User: The target is the bacterial 2-[hydroxy(phenyl)methyl]-succinyl-CoA dehydrogenase BbsC: MGSFKDRVVLIESVGDDIAYAIARKVASKGAKLALFDIDGKNTSDIVARLKEDGIEALGVTGDPADCTGVKQAIGVIMEKYGKIDVLINNSDYFVENDIVETKAQGWYQGAKNNIDPAFFLCREVIPIMRKQSYGRIVNIGSIEYLGLPQTSVYSAAKSSMLGFTRSLALETANDKITVNWVVKGTIHKSNMSQEQEEKMAAKIPVQKLGTPEDVAGAVTFFAADTSKFITGQTFFVCGGKSLSFSMSI

The starting nanobody, numbered sequentially along its chain, is: QVQLQESGGGLVQAGGSLKLSCTASGLTRLINRMGWFRQIARKKREFVASIAVGSTRTNYLDSVKGRFIISRDDAKNTLYLQMNSLKPEDTAVYYCAAIIYYGGSSGGDRTDYWGQGTQVTVSS

Here is the predicted structure of the unmutated complex.
């Protein structure tokens, strides 16, 4: 079924297997792809991978944490496609820190890397979606937003997306735009040793790591036309891991 | 892409001091850690010191603790290694390295960048 036929899907931060899984899934359903990343190698690599699958995509290189970079990238996408129906914010830059060893610059860098891309992209894309009377924004977060020791910078940055997502959902509710948050747990990466995978999986109720495709399934669900009544929501893709945390927030 | 440019190597007498510099350019905002490695002739490259970007946390090879001081100027994206009380066994090519971690806390998407190296020769 071509549930994304003629939809333009913009994915920011495309250097990981999650972005690739999302791109493949929506393209298999008829979407046109815009793939935006700060690193030109990441954009070239994902475009080449998709081309091997018979999927054409527009790669755009620029800094999503920079206002000018985002405006320029959106201009290129709009020149090519004339619209942006779906925005996927996928920035995720882990930093481990001890609170007293963290300089102020480290705090700001964590926020700039993990928060600013979604802010700048939403600021530029929402006016476009309003003119279209259609939009889907899916922010991808991480379960560490709930807090772990030695992650105060990272956890603060990821947790900011809760309020950001809910506020934008309310602000755009009357514009036929939805804004939702997919919070991933531990997702398999190709460089994990079998021992490492087994130790991590033992801590997860379903006893196995998630896959990039598990995250992509949730992302495409929120991005679809049929999700029009779902906005401002937090959705865990974690194999039950989140149930060891408070759900009151 | 990160580019690293070392400087400050040279010839010095035992007991002397040198200060190495390494300036980073490109995707510098994403750098998680920087460090120094050295390659002594006919041996494998060995770790010397590292510093986490945006942090005071440092790590040192035991044999250089107390003699070498790693530091970073965050505004200039420049890494330093102050080498004091140099010994002939410190003679090596010194390499600057930078690490970017992509993705979340599970790790795995690590990219290492290396400079060209700078020669330090300590005469007895």
């Amino acid at each position: 079924m071509g549930s994304f036929k003629d939809r333009v899907v913009l994915i920011e931060s495309v250097g990981d297997d999650i972005a690739y899984a999302i791109a493949r899934k929506v393209a298999s359903k008829g979407a046109k792809l815009a793939l935006f990343d700060i690193d030109g190698k990441n954009t070239s690599d994902i475009v080449a991978r998709l081309k091997e699958d018979g999927i054409e995509a527009l790669g755009v290189t620029g800094d999503p944490a920079d206002c000018t970079g985002v405006k320029q990238a959106i201009g290129v996408i709009m020149e090519k496609y004339g619209k942006i129906d779906v925005l996927i914010n996928n920035s995720d830059y882990f930093v481990e820190n001890d609170i007293v060893e963290t300089k102020a610059q480290g705090w700001y860098q964590g926020a700039k890397n993990n928060i600013d891309p979604a802010f700048f992209l939403c600021r530029e894309v929402i006016p476009i979606m309003r003119k279209q009377s259609y939009g889907r924004i899916v922010n991808i977060g991480s379960i560490e937003y709930l807090g772990l020791p030695q992650t105060s910078v990272y956890s603060a940055a990821k947790s900011s997306m809760l309020g950001f997502t809910r506020s934008l959902a309310l602000e755009t509710a009357n514009d036929k735009i939805t804004v939702n948050w997919v919070v991933k747990g531990t997702i398999h990466k190709s460089n994990m040793s079998q021992e490492q995978e087994e130790k991590m999986a033992a801590k997860i109720p379903v006893q196995k790591l998630g896959t990039p495709e598990d995250v992509a399934g949730a992302v495409t669900f929120f991005a679809a036309d049929t999700s029009k009544f779902i906005t401002g929501q937090t959705f865990f893709v974690c194999g039950g891991k989140s149930l060891s945390f408070s759900m009151s927030i | 892409q990160v580019q690293l440019q070392e400087s400050g190597g040279g010839l010095v007498q035992a007991g002397g001091s040198l200060k190495l510099s390494c300036t980073a350019s490109g995707l510098t905002r994403l750098i998680n850690r920087m460090g120094w490695f050295r390659q002594i002739a006919r041996k494998k490259r060995e770790f010397v010191a590292s510093i986490a970007v945006g942090s005071t946390r440092t790590n040192y090879l035991d044999s250089v603790k107390g003699r070498f001081i790693i530091s970073r100027d965050d505004a200039k994206n420049t890494l330093y290694l102050q080498m004091n009380s140099l010994k002939p066994e410190d003679t090596a090519v010194y390499y600057c390295a930078a690490i970017i971690y992509y993705g979340g806390s599970s790790g795995g998407d690590r990219t290492d960048y290396w400079g060209q190296g700078t020669q330090v020769t300590v005469s007895s």

Advisor: All structures and effects on binding here are computed predictions, with no laboratory measurement behind them.

User: What happens with R29N, R57H and G103W in the nanobody?

Advisor: This step is predicted to be severely damaging. In the parent, Arg29 in CDR1 forms a salt bridge with target Asp63, Arg57 in CDR2 rests against target Glu101, and Gly103 in CDR3 pairs its backbone with target Asp92 and Phe94. The variant cannot be placed reliably, so its contacts are unknown.

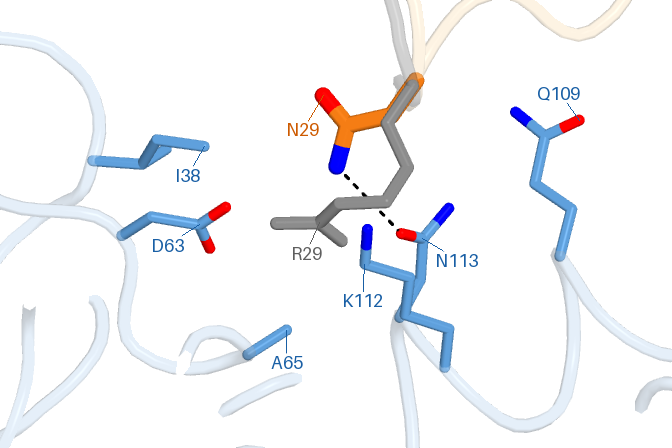
R29N near target Asp63 and Asn113, with the old side chain gray, the new one orange and target residues blue. These views use one predicted model apiece and draw its polar contacts as dashes; a bond that most other predictions lack is treated as absent in the text.

User: What about R29A, G54R and G107E?

Advisor: These too are predicted to be severely damaging, with no trustworthy binding geometry. Alanine cannot keep the salt bridge, and both replaced glycines make backbone hydrogen bonds, to target Lys103 and Lys189 respectively. Any of the three could be responsible.

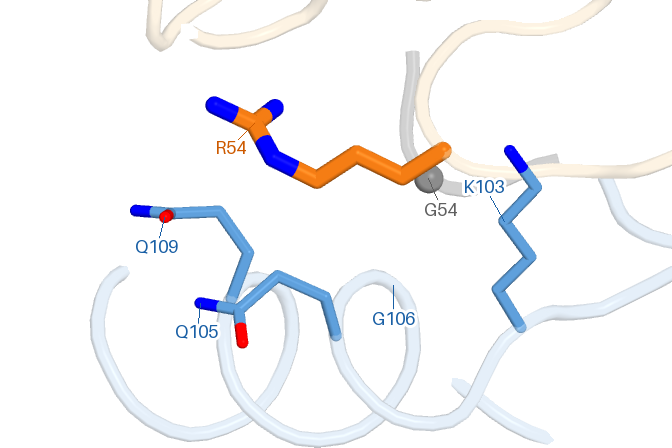
G54R beside target Lys103, Gln105 and Gln109.

User: And G54F, G103N and G108H?

Advisor: The combination is predicted to be advantageous and becomes the parent. Phe54 keeps the backbone bond to target Lys103 while covering Val95, Gly106 and Gln109. Asn103 retains the pairing with target Asp92 and adds hydrogen bonds to Asp16 and Lys184. His108 trades a backbone bond to target Asn191 for contact with Phe94. The new side chains plausibly fill space that glycine leaves empty.

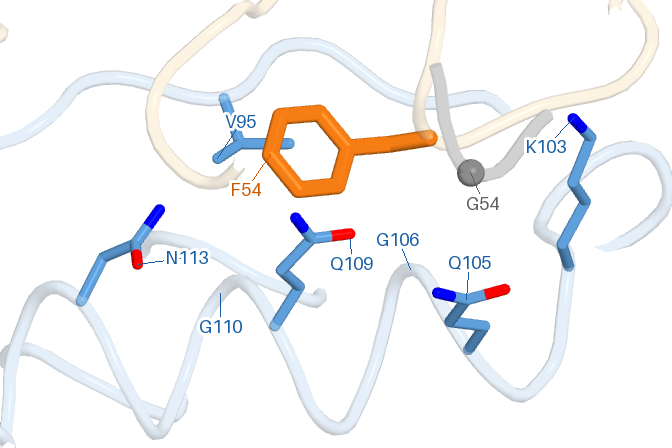
G54F among target Val95, Lys103, Gly106 and Gln109.

User: How do L30K, S55D and Y113F fare?

Advisor: They are predicted to be highly damaging, and no dependable complex emerges. The parent's Leu30 lies against target Tyr93 and Asn113, and its Ser55 against target Glu101, while its Tyr113 only grazes target Asp39. Charging a hydrophobic contact or placing two acids together may be costly.

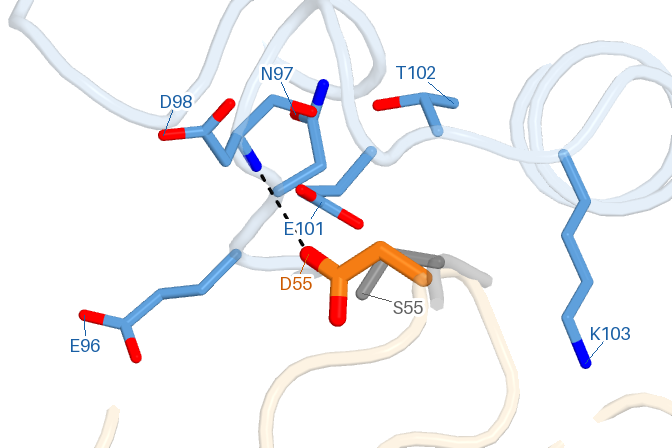
S55D near target Glu96, Asp98 and Glu101.

User: What do R29E, S105L and Y113Q do?

Advisor: Their effect is predicted to be severely damaging, again without a reliable placement. Glu29 would bring a negative charge toward target Asp63, and Leu105 a greasy side chain where serine's backbone bonds to target Glu144. Both explanations are inferred from the parent alone.

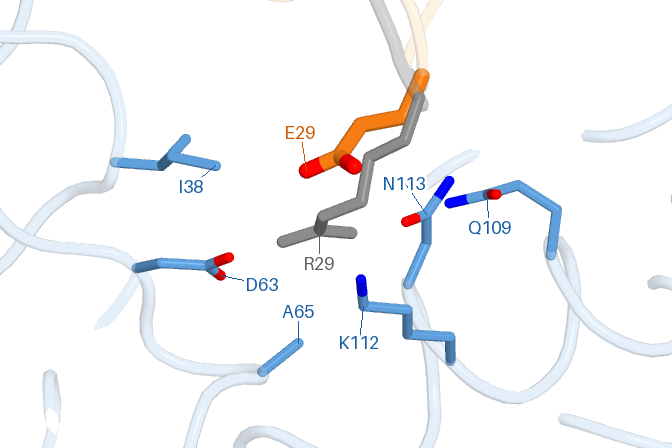
R29E near target Asp63, Lys112 and Asn113.

User: How about R29K, N32A and R110F?

Advisor: This set is predicted to be damaging. Lys29 preserves the salt bridge to target Asp63 but loses arginine's hydrogen bonds to target Gln109 and Asn113, suggesting that charge alone is insufficient. Ala32 also gives up a bond to the backbone of target Phe94. Binder position 110 has no lasting contact either way.

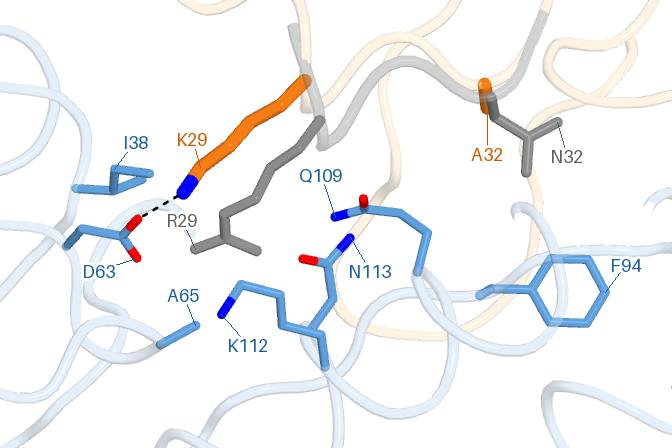
R29K and N32A with target Asp63, Phe94 and Asn113.

User: What follows from L27Y, Y102R and S106T?

Advisor: Together they are predicted to be advantageous, and all three carry forward. Tyr27 keeps leucine's contacts with target Ile38 and Asp39 and adds a hydrogen bond to the latter. Arg102 still lies along target Tyr93 and also reaches Gly15, while Thr106, like serine, meets target Met200. The added contacts may help, but no single change can be credited.

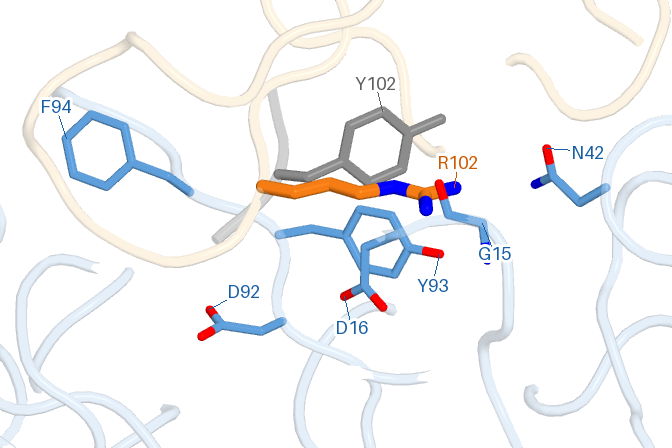
Y102R beside target Gly15, Asp16 and Tyr93.

User: And G104V, T106Y and H108Y?

Advisor: That step is predicted to be damaging. Val104 touches target Glu144 but loses glycine's backbone bond to target Tyr154. Tyr108 merely brushes target Lys189, whereas histidine in this parent bonds to the backbone of target Ile187 and contacts Met192 and Met200. Tyr106 stays on target Met200. This stretch of CDR3 may have little room for extra bulk.

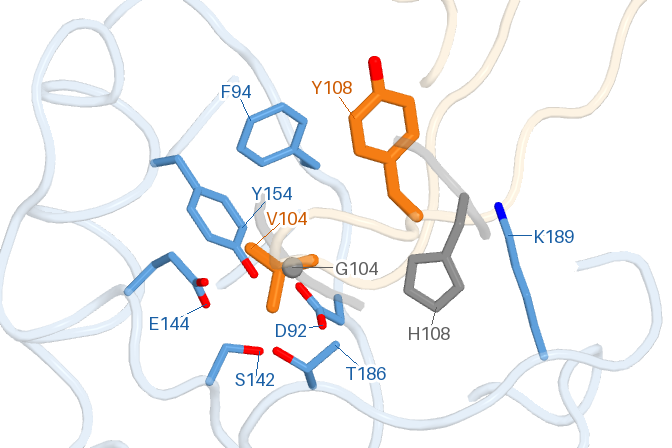
H108Y and G104V with target Glu144, Tyr154 and Lys189.

User: What about Y27L, I99T and Y101Q?

Advisor: These changes are predicted to be advantageous, giving a new parent. Restoring Leu27 removes the hydrogen bond to target Asp39, binder position 99 remains without a stable contact, and Gln101 keeps tyrosine's backbone pairing and packing with target Phe94. The contacts do not explain the gain.

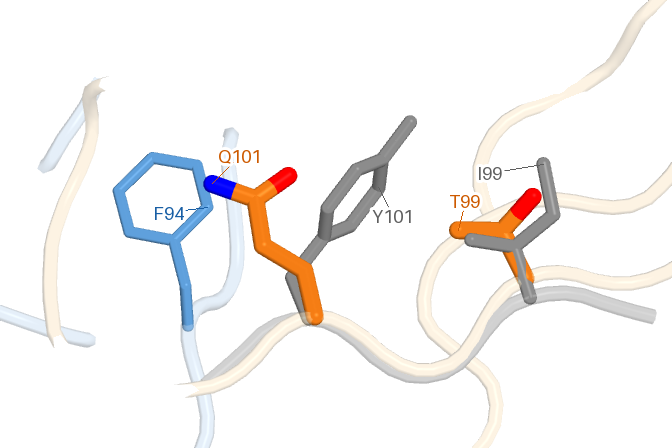
Y101Q and I99T with target Phe94.

User: How do F54L, G104S and D109G compare?

Advisor: They are predicted to be strongly damaging. Leu54 gains target Val95 but loses the ring's contacts with target Gln105 and Gln109, and Gly109 forfeits a salt bridge to target Lys189. Ser104 bonds to target Glu144 in place of the backbone bond to Tyr154. The losses apparently outweigh the new contacts.

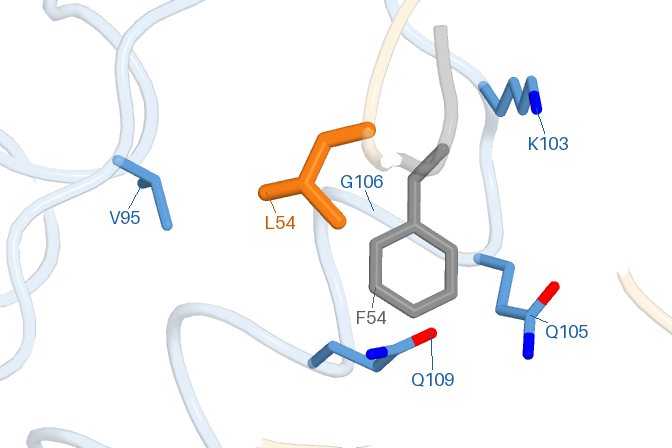
F54L among target Val95, Gln105 and Gln109.

User: What happens with Q101K, S105D and D109N?

Advisor: The result is predicted to be damaging. Lys101 holds the same contacts with target Phe94. Asp105 abandons serine's hydrogen bonds to target Glu144, perhaps through charge repulsion, and forms a salt bridge with target Lys189, which Asn109 releases. Relocating that bridge does not seem to compensate.

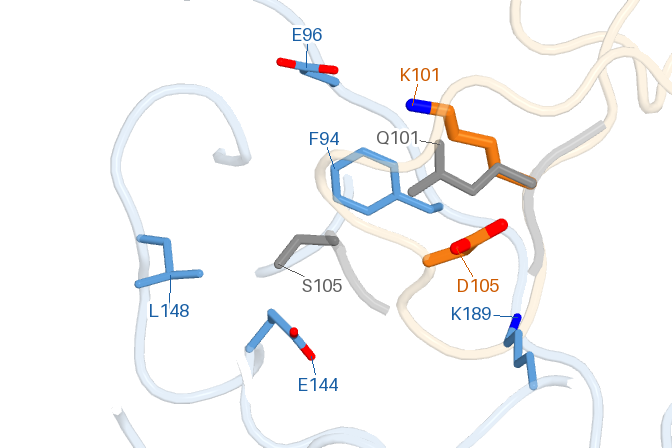
Q101K and S105D with target Phe94, Glu144 and Lys189.

User: And R29E, L30F and T106K?

Advisor: This trio is predicted to be damaging. Glu29 replaces the salt bridge to target Asp63 with a close approach of like charges, a likely penalty. Phe30 adds target Ile38 to leucine's contacts, and Lys106 remains against target Met200.

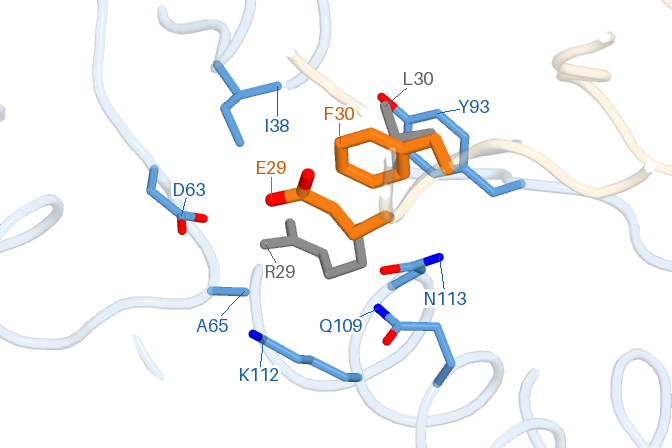
R29E and L30F with target Ile38, Asp63 and Tyr93.

User: What do R57Q, G104I and Y113R bring?

Advisor: They are predicted to be severely damaging. Gln57 loses a salt bridge to target Glu96, and Arg113 only skims target Lys41. Ile104 presses against target Phe94, Glu144 and Tyr154 without glycine's backbone bond. Its neighbour Asn103 loses hydrogen bonds to target Asp16 and Lys184, so the bulk may displace the loop.

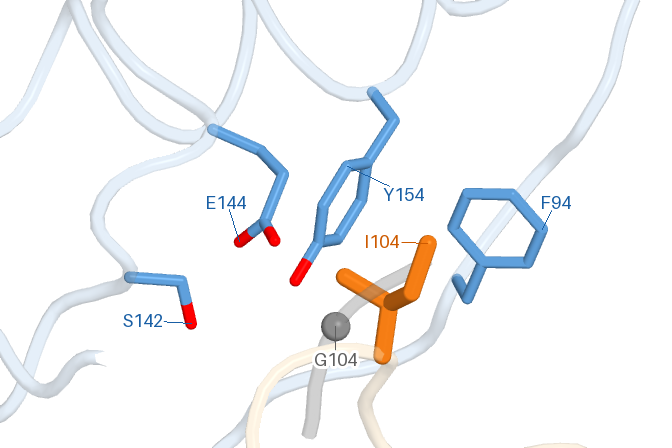
G104I among target Phe94, Glu144 and Tyr154.

User: How about Q101V, R102N and D109Y?

Advisor: The step is predicted to be highly damaging. Val101 and Asn102 maintain contact with target Phe94 and Tyr93 respectively. Tyr109 reaches target Asp16 and hydrogen-bonds to Asp17, but sacrifices the salt bridge with Lys189. That loss may matter, as may binder Asn103 losing its bond to target Lys184.

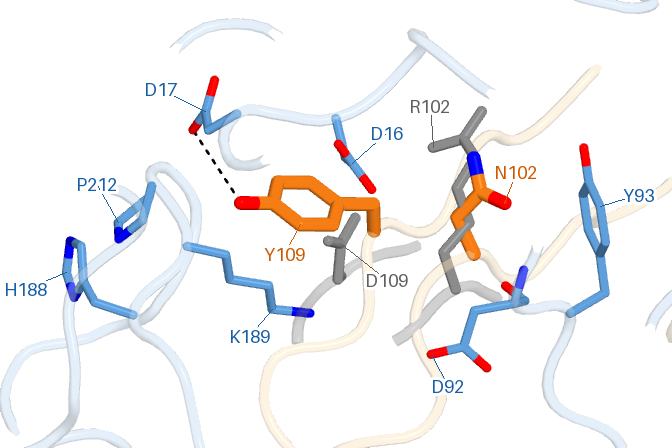
R102N and D109Y with target Asp17, Tyr93 and Lys189.

User: What about N32F, F54L and R102H?

Advisor: These are predicted to be strongly damaging. Leu54 here lacks the backbone bond to target Lys103, His102 scarcely reaches target Tyr93, and Phe32 loses asparagine's faint contacts. Binder Ser105 also loses its bonds to target Glu144, suggesting a loosening across several loops.

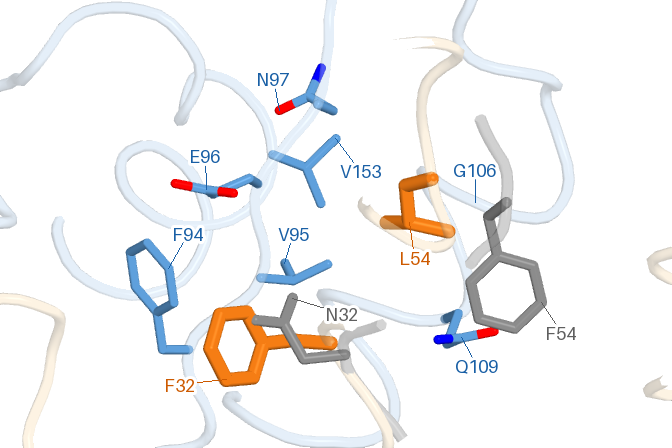
F54L and N32F with target Phe94, Val95 and Gln109.

User: And R29L, L30V and S105N?

Advisor: This combination is predicted to be severely damaging. Leu29 still touches target Gln109 but cannot form the salt bridge to Asp63 or the side-chain bond to Asn113. Val30 keeps leucine's partners, while Asn105 loses serine's side-chain bond to target Glu144. The missing polar interactions are the likeliest cause.

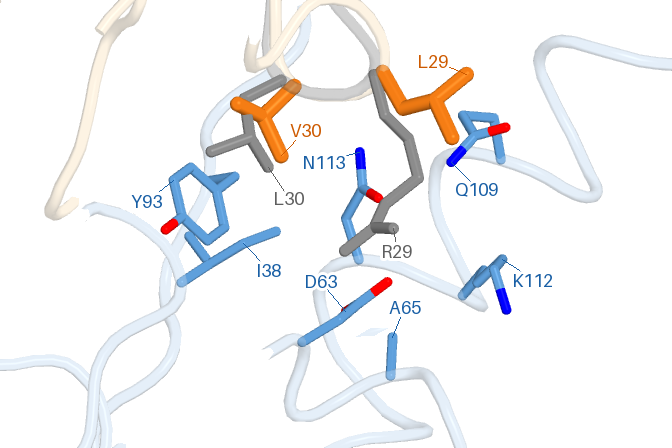
R29L and L30V with target Asp63, Tyr93 and Asn113.

User: Which design is best overall?

Advisor: It is the parent carrying G54F, I99T, Y101Q, Y102R, G103N, S106T and G108H, a set predicted to be greatly advantageous over the start: QVQLQESGGGLVQAGGSLKLSCTASGLTRLINRMGWFRQIARKKREFVASIAVFSTRTNYLDSVKGRFIISRDDAKNTLYLQMNSLKPEDTAVYYCAATIQRNGSTGHDRTDYWGQGTQVTVSS

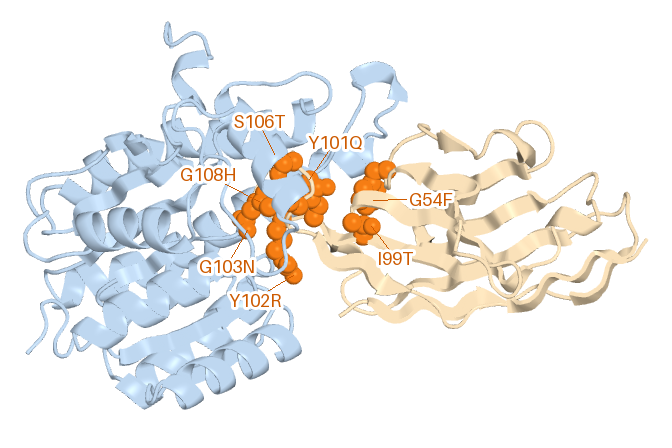
The final complex, with the target pale blue, the binder pale orange and side chains that differ from the start as orange spheres.

User: What does this target want from a binder?

Advisor: In CDR1, the predictions favor Arg29, which both bridges to target Asp63 and hydrogen-bonds to Asn113, alongside Leu30 against target Tyr93. In CDR2, they favor aromatic Phe54 over the target helix bearing Gln105 and Gln109, and positive Arg57 opposite target Glu96.

In CDR3, they favor backbone pairing with target Asp92 and Phe94, polar Asn103 between target Asp16 and Lys184, and compact Gly104 and Ser105 near target Tyr154 and Glu144. His108 sits against target Met192 and Met200, and acidic Asp109 answers target Lys189.

The predictions disfavor designs that replace Arg29, shrink Phe54, enlarge Gly104 or Ser105, or remove the charge of Arg57 or Asp109. Because every step combines three changes, each single-position preference remains an inference.